The target was the UPF0201 protein DRO33_05315 from unclassified Candidatus Bathyarchaeota.

Target sequence: MGRARKGGALREVEDLVATPVNPTEDPDKVRRAVENVLFGAEYELRSAGVGQVLVARARGLDALSKLRALIRMERISDAFRAALMSGVEGDRIVFYLNKQAAYVRHLSLSEPSGESPLGPIRFEVRCDDPKALIDWLAPRTV

Starting nanobody, numbered sequentially along the chain: QVQLQESGGGLVQAGGSLRLSCAASGSKISNLPFGWYRQAPGKQREFVAISSDDITDYAGSVKGRFTISRDNAKNTVYLQMNSLEPEDTAVYYCNVIYRILQYWGQGTQVTVSA

The two are predicted to dock like this:
Amino acid sequence: MGRARKGGALREVEDLVATPVNPTEDPDKVRRAVENVLFGAEYELRSAGVGQVLVARARGLDALSKLRALIRMERISDAFRAALMSGVEGDRIVFYLNKQAAYVRHLSLSEPSGESPLGPIRFEVRCDDPKALIDWLAPRTV
Amino acid sequence: QVQLQESGGGLVQAGGSLRLSCAASGSKISNLPFGWYRQAPGKQREFVAISSDDITDYAGSVKGRFTISRDNAKNTVYLQMNSLEPEDTAVYYCNVIYRILQYWGQGTQVTVSA
Repeated sequence: MGRARKGGALREVEDLVATPVNPTEDPDKVRRAVENVLFGAEYELRSAGVGQVLVARARGLDALSKLRALIRMERISDAFRAALMSGVEGDRIVFYLNKQAAYVRHLSLSEPSGESPLGPIRFEVRCDDPKALIDWLAPRTV
Repeated sequence: QVQLQESGGGLVQAGGSLRLSCAASGSKISNLPFGWYRQAPGKQREFVAISSDDITDYAGSVKGRFTISRDNAKNTVYLQMNSLEPEDTAVYYCNVIYRILQYWGQGTQVTVSA
């Protein structure tokens, strides 16, 4: 059943992911945290004051396949769906993951600031049908 | 609906050790990600340690000195803190992730004197 990974008409999915790399963090571990939730991305480290920002860009539904698998494995589809829906802004979906949880291959939603001591992983997913993307990524289970 | 209660904090001289405990109630926390964070006066809460399954990670400032662990039979997680430094002075909070939500304890004070 490779049917769900295509998402039907969702062929122009673009992912922009960013997370701070603080001076006390290991950049390789920060990259691994992003790699645990994003497949097939191109990475760039950018200077930002005294630290850096890791930027990752990916395309297509396959880039979100690791995230989808974690959502299913942890049985959090309905809760994650609610967060995705609240993050819809026109043709994009914005949400935030806890970076430390991602490093240990677990999902925890984060706020843009405050509750993420080392900064969150920010996802910005662009597509022509955000609701269809959300249905594929975090389907209703009840 | 997990409730967490930290204990084991106190006053210790530099170079000393403390073992913090975090007892969970309301739900079993076995096989859930758990971590420790700390907050010094006037600073934001900062990451100390996290563990899940076969992966464990530490903040660079505590690596080699602190060890995170759990006892599933007691539904309790621990932070063994060795070679304590005055810069480790903070309120320490345990944290558990359950169904995408983070649950926090009330914190326990650790004070390290020079």

All structures and binding outcomes here were predicted by computation rather than measured in an assay.

## Variant 1: I55Y

With I55Y included, the binder was predicted to underperform the starting design. Ile55, in CDR2, had rested against the target's Tyr103, Val104 and Arg105. The tyrosine variant could not be placed confidently on the target, perhaps because the ring was too bulky there.

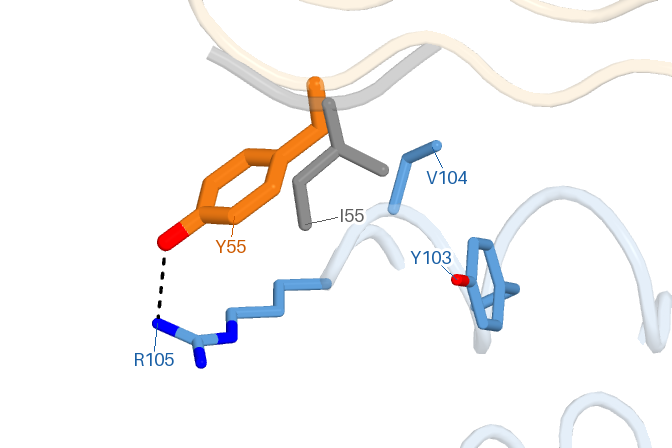
I55Y beside target Tyr103, Val104 and Arg105, with the old side chain gray, the new one orange and target residues blue. The close-ups each come from a single predicted structure, whose polar contacts are dashed; the text follows the consensus of the predictions, so the two can differ.

## Variant 2: R99E

After R99E, predicted affinity was about the same. Arg99, in CDR3, had only grazed the target's Arg75 and Ile76, and glutamate just brushed Ile76. Such marginal contact probably explained why reversing the charge mattered so little. Arginine stayed.

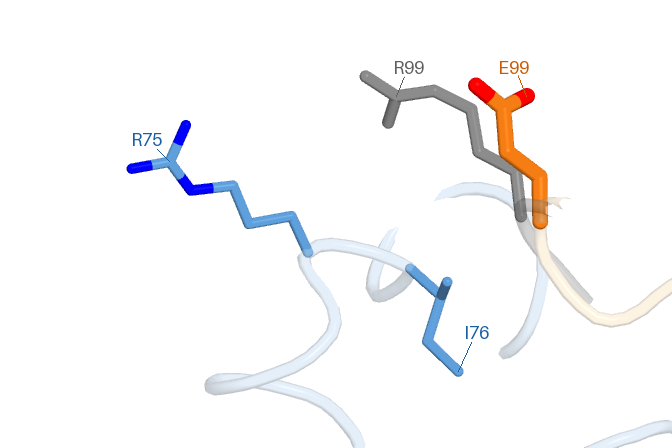
R99E near target Arg75 and Ile76.

## Variant 3: S52I

In the predictions, S52I was a setback. Ser52, in CDR2, had sat against the target's Val104. Although isoleucine might seem a natural partner for valine, no reliable complex emerged, leaving no new contacts to explain the loss.

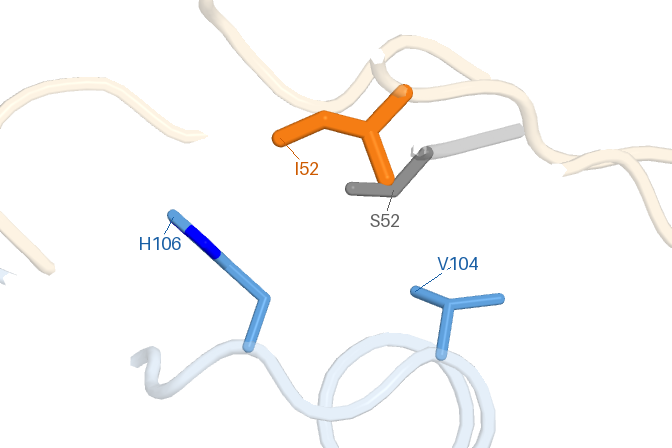
S52I with target Val104 and His106.

## Variant 4: I55V

I55V made little difference to modelled binding. Valine, one carbon shorter than isoleucine, kept the contacts with target Tyr103 and Val104 but lost Arg105. That contact therefore looked dispensable, with a compact, branched hydrophobic side chain apparently enough. Isoleucine was retained.

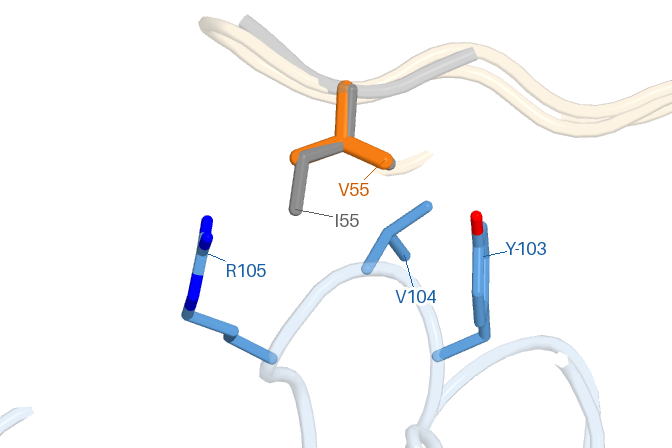
I55V alongside target Tyr103, Val104 and Arg105.

## Variant 5: S52Y

The S52Y change seemed to do almost nothing to predicted binding. Tyrosine preserved serine's contact with target Val104 and also reached His106, without evident benefit. Since this large ring was tolerated, size alone could not explain the earlier isoleucine result. Serine remained.

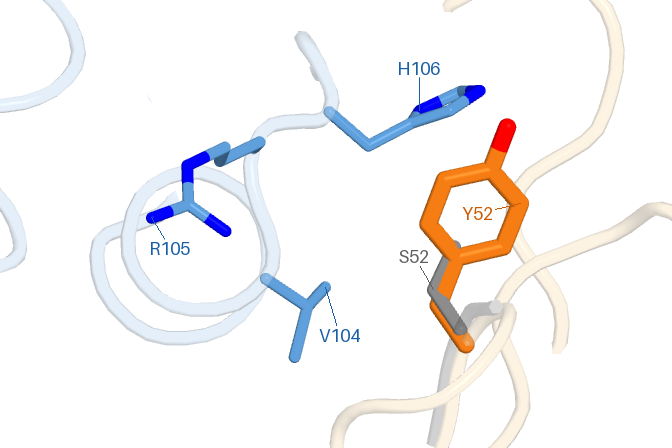
S52Y with target Val104, Arg105 and His106.

## Variant 6: R99F

A binder carrying R99F was expected to fall short of the working design, still the starting sequence. Arginine's faint contacts with target Arg75 and Ile76 gave way to an uncertain binding pose. This peripheral position may prefer a flexible, polar side chain, though the contacts did not establish why.

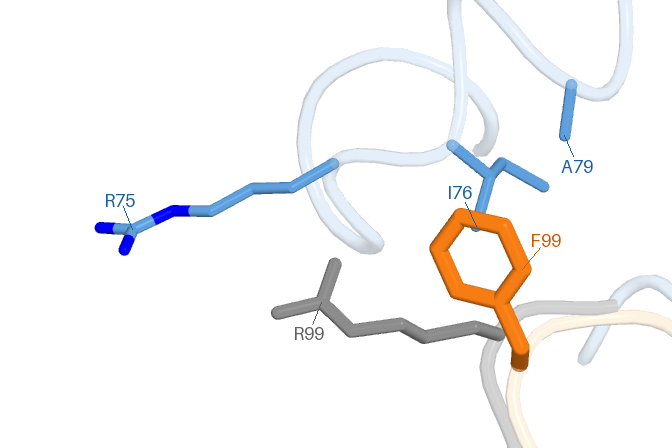
R99F near target Arg75, Ile76 and Ala79.

## Variant 7: I100L

After I100L, computed affinity was far higher. Ile100, in CDR3, had packed against the target's Ile76, Phe80, Ser108 and Leu109. Leucine kept these partners and added Ala79 and Leu107. Its backbone also formed hydrogen bonds with Ser108 and with the backbone of Leu109.

Leucine and isoleucine are isomers, but leucine branches one carbon farther from the backbone. That shape probably fitted this hydrophobic patch better and let the two chains approach closely. This variant became the working design.

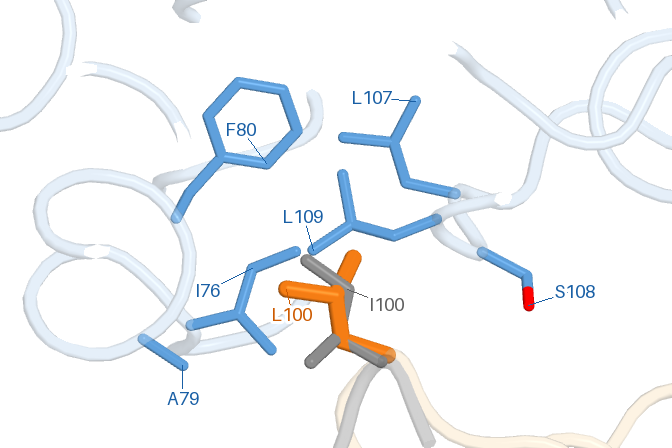
I100L among target Ile76, Ala79, Phe80, Leu107, Ser108 and Leu109.

## Variant 8: I50N and D57Y

Together, I50N and D57Y amounted to a large predicted setback. In CDR2, Ile50 had contacted target Gln100 and Val104, while Asp57 lay against Tyr103 and formed a salt bridge with Lys29. The variant had no dependable pose. Polar asparagine may have spoiled the packing, or tyrosine may have crowded its neighbors, but their effects could not be separated.

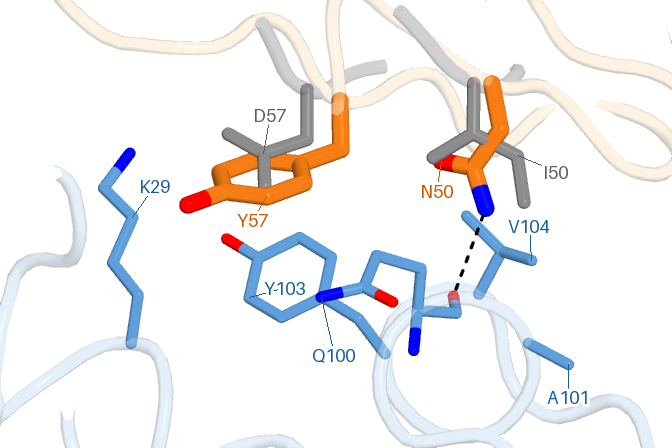
I50N and D57Y with target Lys29, Gln100, Ala101, Tyr103 and Val104.

## Variant 9: I50N and L100Q

Combining I50N with L100Q made predicted binding much weaker. Ile50 had covered target Val104, and Leu100 had occupied the patch around Ile76 and Phe80. With polar amides at both positions, no convincing complex formed. Lost hydrophobic packing was a plausible cause. I50N appeared in both this variant and the previous one, but was never tested alone.

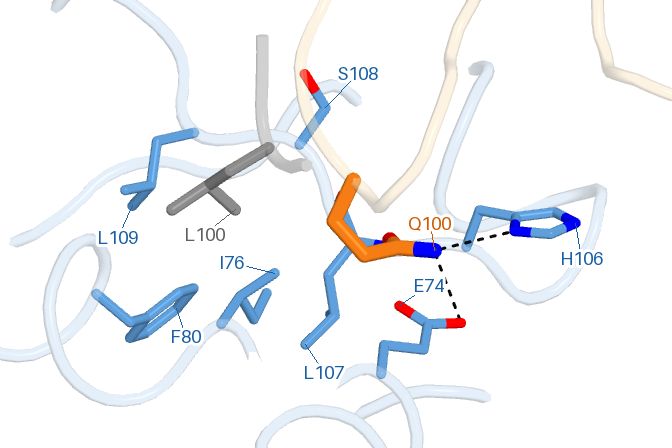
L100Q, one of the two replacements, near target residues including Ile76, Phe80, Leu107 and Leu109.

## Variant 10: T56A

The T56A change appeared to leave computed binding essentially unchanged. Thr56, in CDR2, had no consistent target contact, and alanine only skimmed the target's Tyr103. The side chain seemed to contribute little, and threonine was kept.

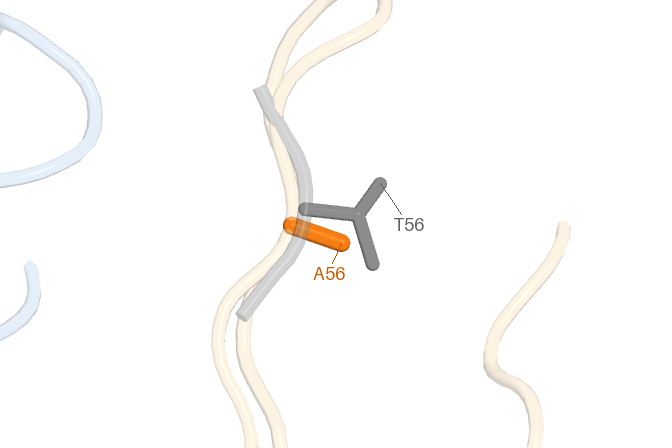
T56A, with no target residue close enough to be drawn.

## Variant 11: R99K and L100M

With R99K and L100M included, the binder was predicted to track the working design closely. Arg99, which in that design hydrogen-bonded to the backbone of target Arg75, became a lysine resting on Ile76. Methionine retained leucine's packing against target Ile76, Ala79, Phe80 and Leu109 and the backbone hydrogen bond to Ser108. It lost the packing on Leu107 and Ser108 and the hydrogen bond with Leu109.

Meanwhile, binder Gln102 gained a hydrogen bond to target Ser108 and contact with Glu115, so gains and losses may have balanced. Neither replacement was adopted.

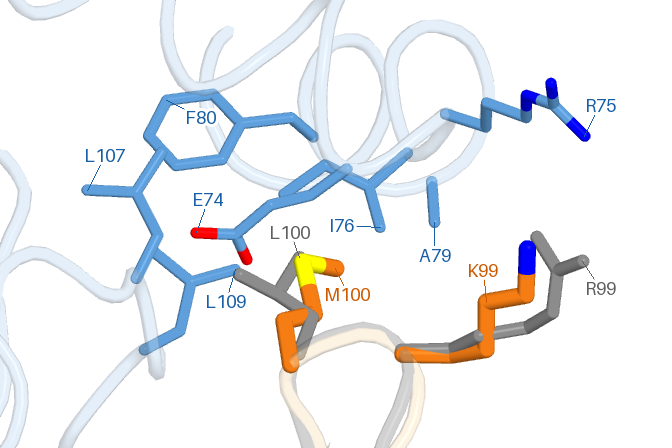
R99K and L100M near target residues including Arg75, Ile76, Ala79, Phe80 and Leu109.

## Variant 12: I50F

After I50F, modelled affinity was lower. Phenylalanine touched the same target residues as isoleucine, Gln100 and Val104, and binder Arg45 gained contact with target Pro117. The contacts did not explain the decline, although a flat ring may have fitted less comfortably.

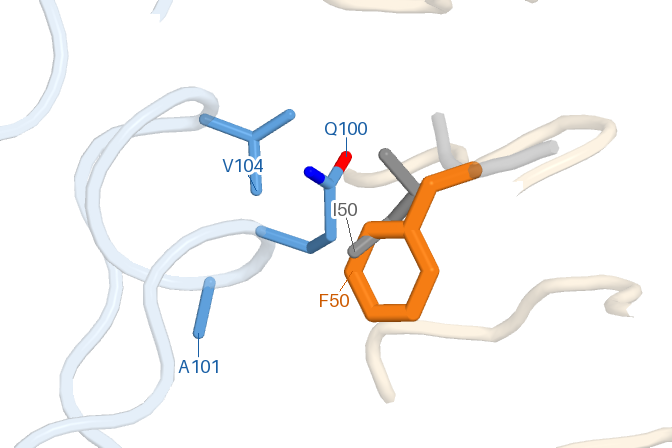
I50F beside target Gln100, Ala101 and Val104.

## Variant 13: D57L

D57L counted as a predicted improvement. Leucine gave up aspartate's salt bridge with target Lys29 while still packing against Lys29 and Tyr103. An exposed salt bridge often contributes little because water competes for both charges. Leucine probably suited the tyrosine ring and lysine's hydrocarbon stem better. D57L joined I100L in the working design.

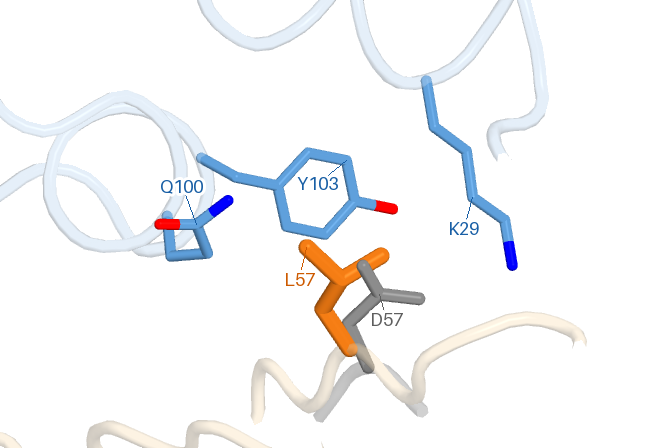
D57L with target Lys29, Gln100 and Tyr103.

## Variant 14: I50L

I50L made computed binding weaker. Leucine kept isoleucine's contacts with target Gln100 and Val104 and added Ala101. Binder Tyr37 and Trp104 also reached target Glu115, and Leu57 reached Gln100. However, binder Ile97 lost contact with Ala101, and Leu100 lost its backbone hydrogen bond to target Ser108. The altered branching may have shifted the binder, and the extra contacts did not make for a better fit. Isoleucine stayed.

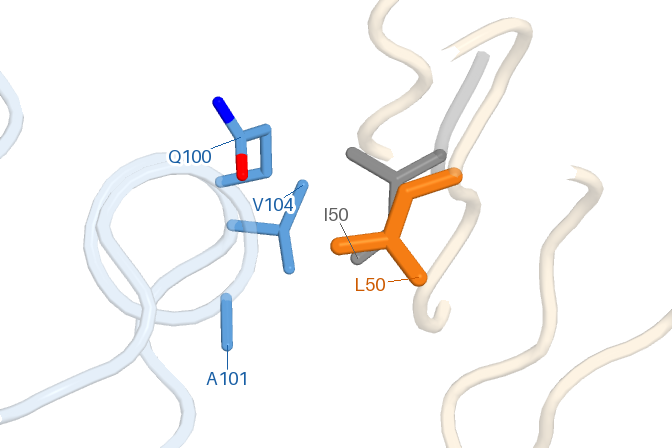
I50L beside target Gln100, Ala101 and Val104.

## Variant 15: P33A and Q102M

The paired P33A and Q102M changes seemed to help predicted binding. In CDR1, alanine maintained proline's contact with target His106. In CDR3, Gln102 had only brushed target Asn98, Ser108, Leu109 and Glu115, whereas methionine settled against Asn98.

Elsewhere, binder Tyr37 gained a hydrogen bond to Asn98 and contact with Glu115, and Leu57 reached target Gln100, although Leu100 lost its backbone hydrogen bond to Ser108. The binder may have seated itself more favorably, but neither replacement could be credited alone. Both were carried forward.

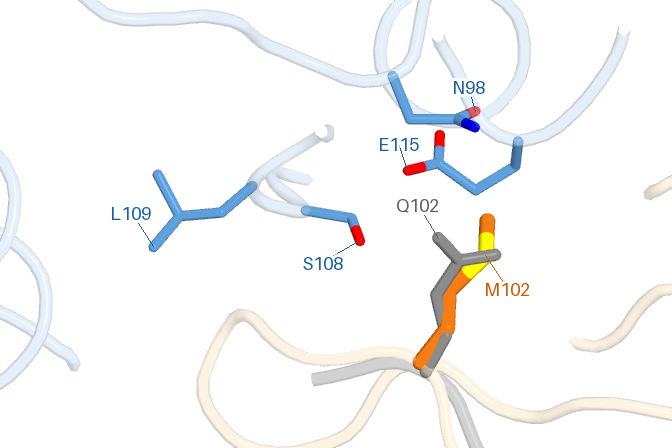
Q102M, one of the two replacements, with target Asn98, Ser108, Leu109 and Glu115.

## What the predictions favored

The best design combined P33A, D57L, I100L and Q102M. It had a confidently modelled interface and was predicted to bind far better than the starting nanobody.

Final sequence: QVQLQESGGGLVQAGGSLRLSCAASGSKISNLAFGWYRQAPGKQREFVAISSDDITLYAGSVKGRFTISRDNAKNTVYLQMNSLEPEDTAVYYCNVIYRLLMYWGQGTQVTVSA

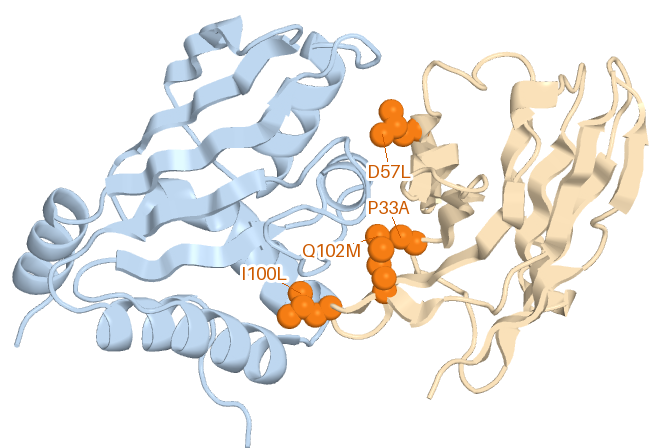
The final complex, with the target pale blue, the binder pale orange and the replaced side chains as orange spheres.

Above all, the predictions favored leucine at binder position 100, filling the target's hydrophobic patch of Ile76, Ala79, Phe80, Leu107 and Leu109, with a backbone hydrogen bond to Leu109. Methionine was tolerated there when paired with R99K.

Along the target helix bearing Gln100, Tyr103 and Val104, they favored aliphatic side chains of particular shapes: isoleucine at binder position 50, isoleucine or valine at 55, and leucine over aspartate at 57. Binder Ala33 and Met102 were favored as a pair, facing target His106 and Asn98. Framework residues completed the interface, including Tyr37 against target Asn98 and Glu115, and Phe47 against Gln100 and Leu118.

The predictions argued against phenylalanine or leucine at binder position 50, isoleucine at 52, tyrosine at 55, phenylalanine at 99, and I50N paired with either D57Y or L100Q. Added hydrophobicity was favored only where its shape appeared to match the target.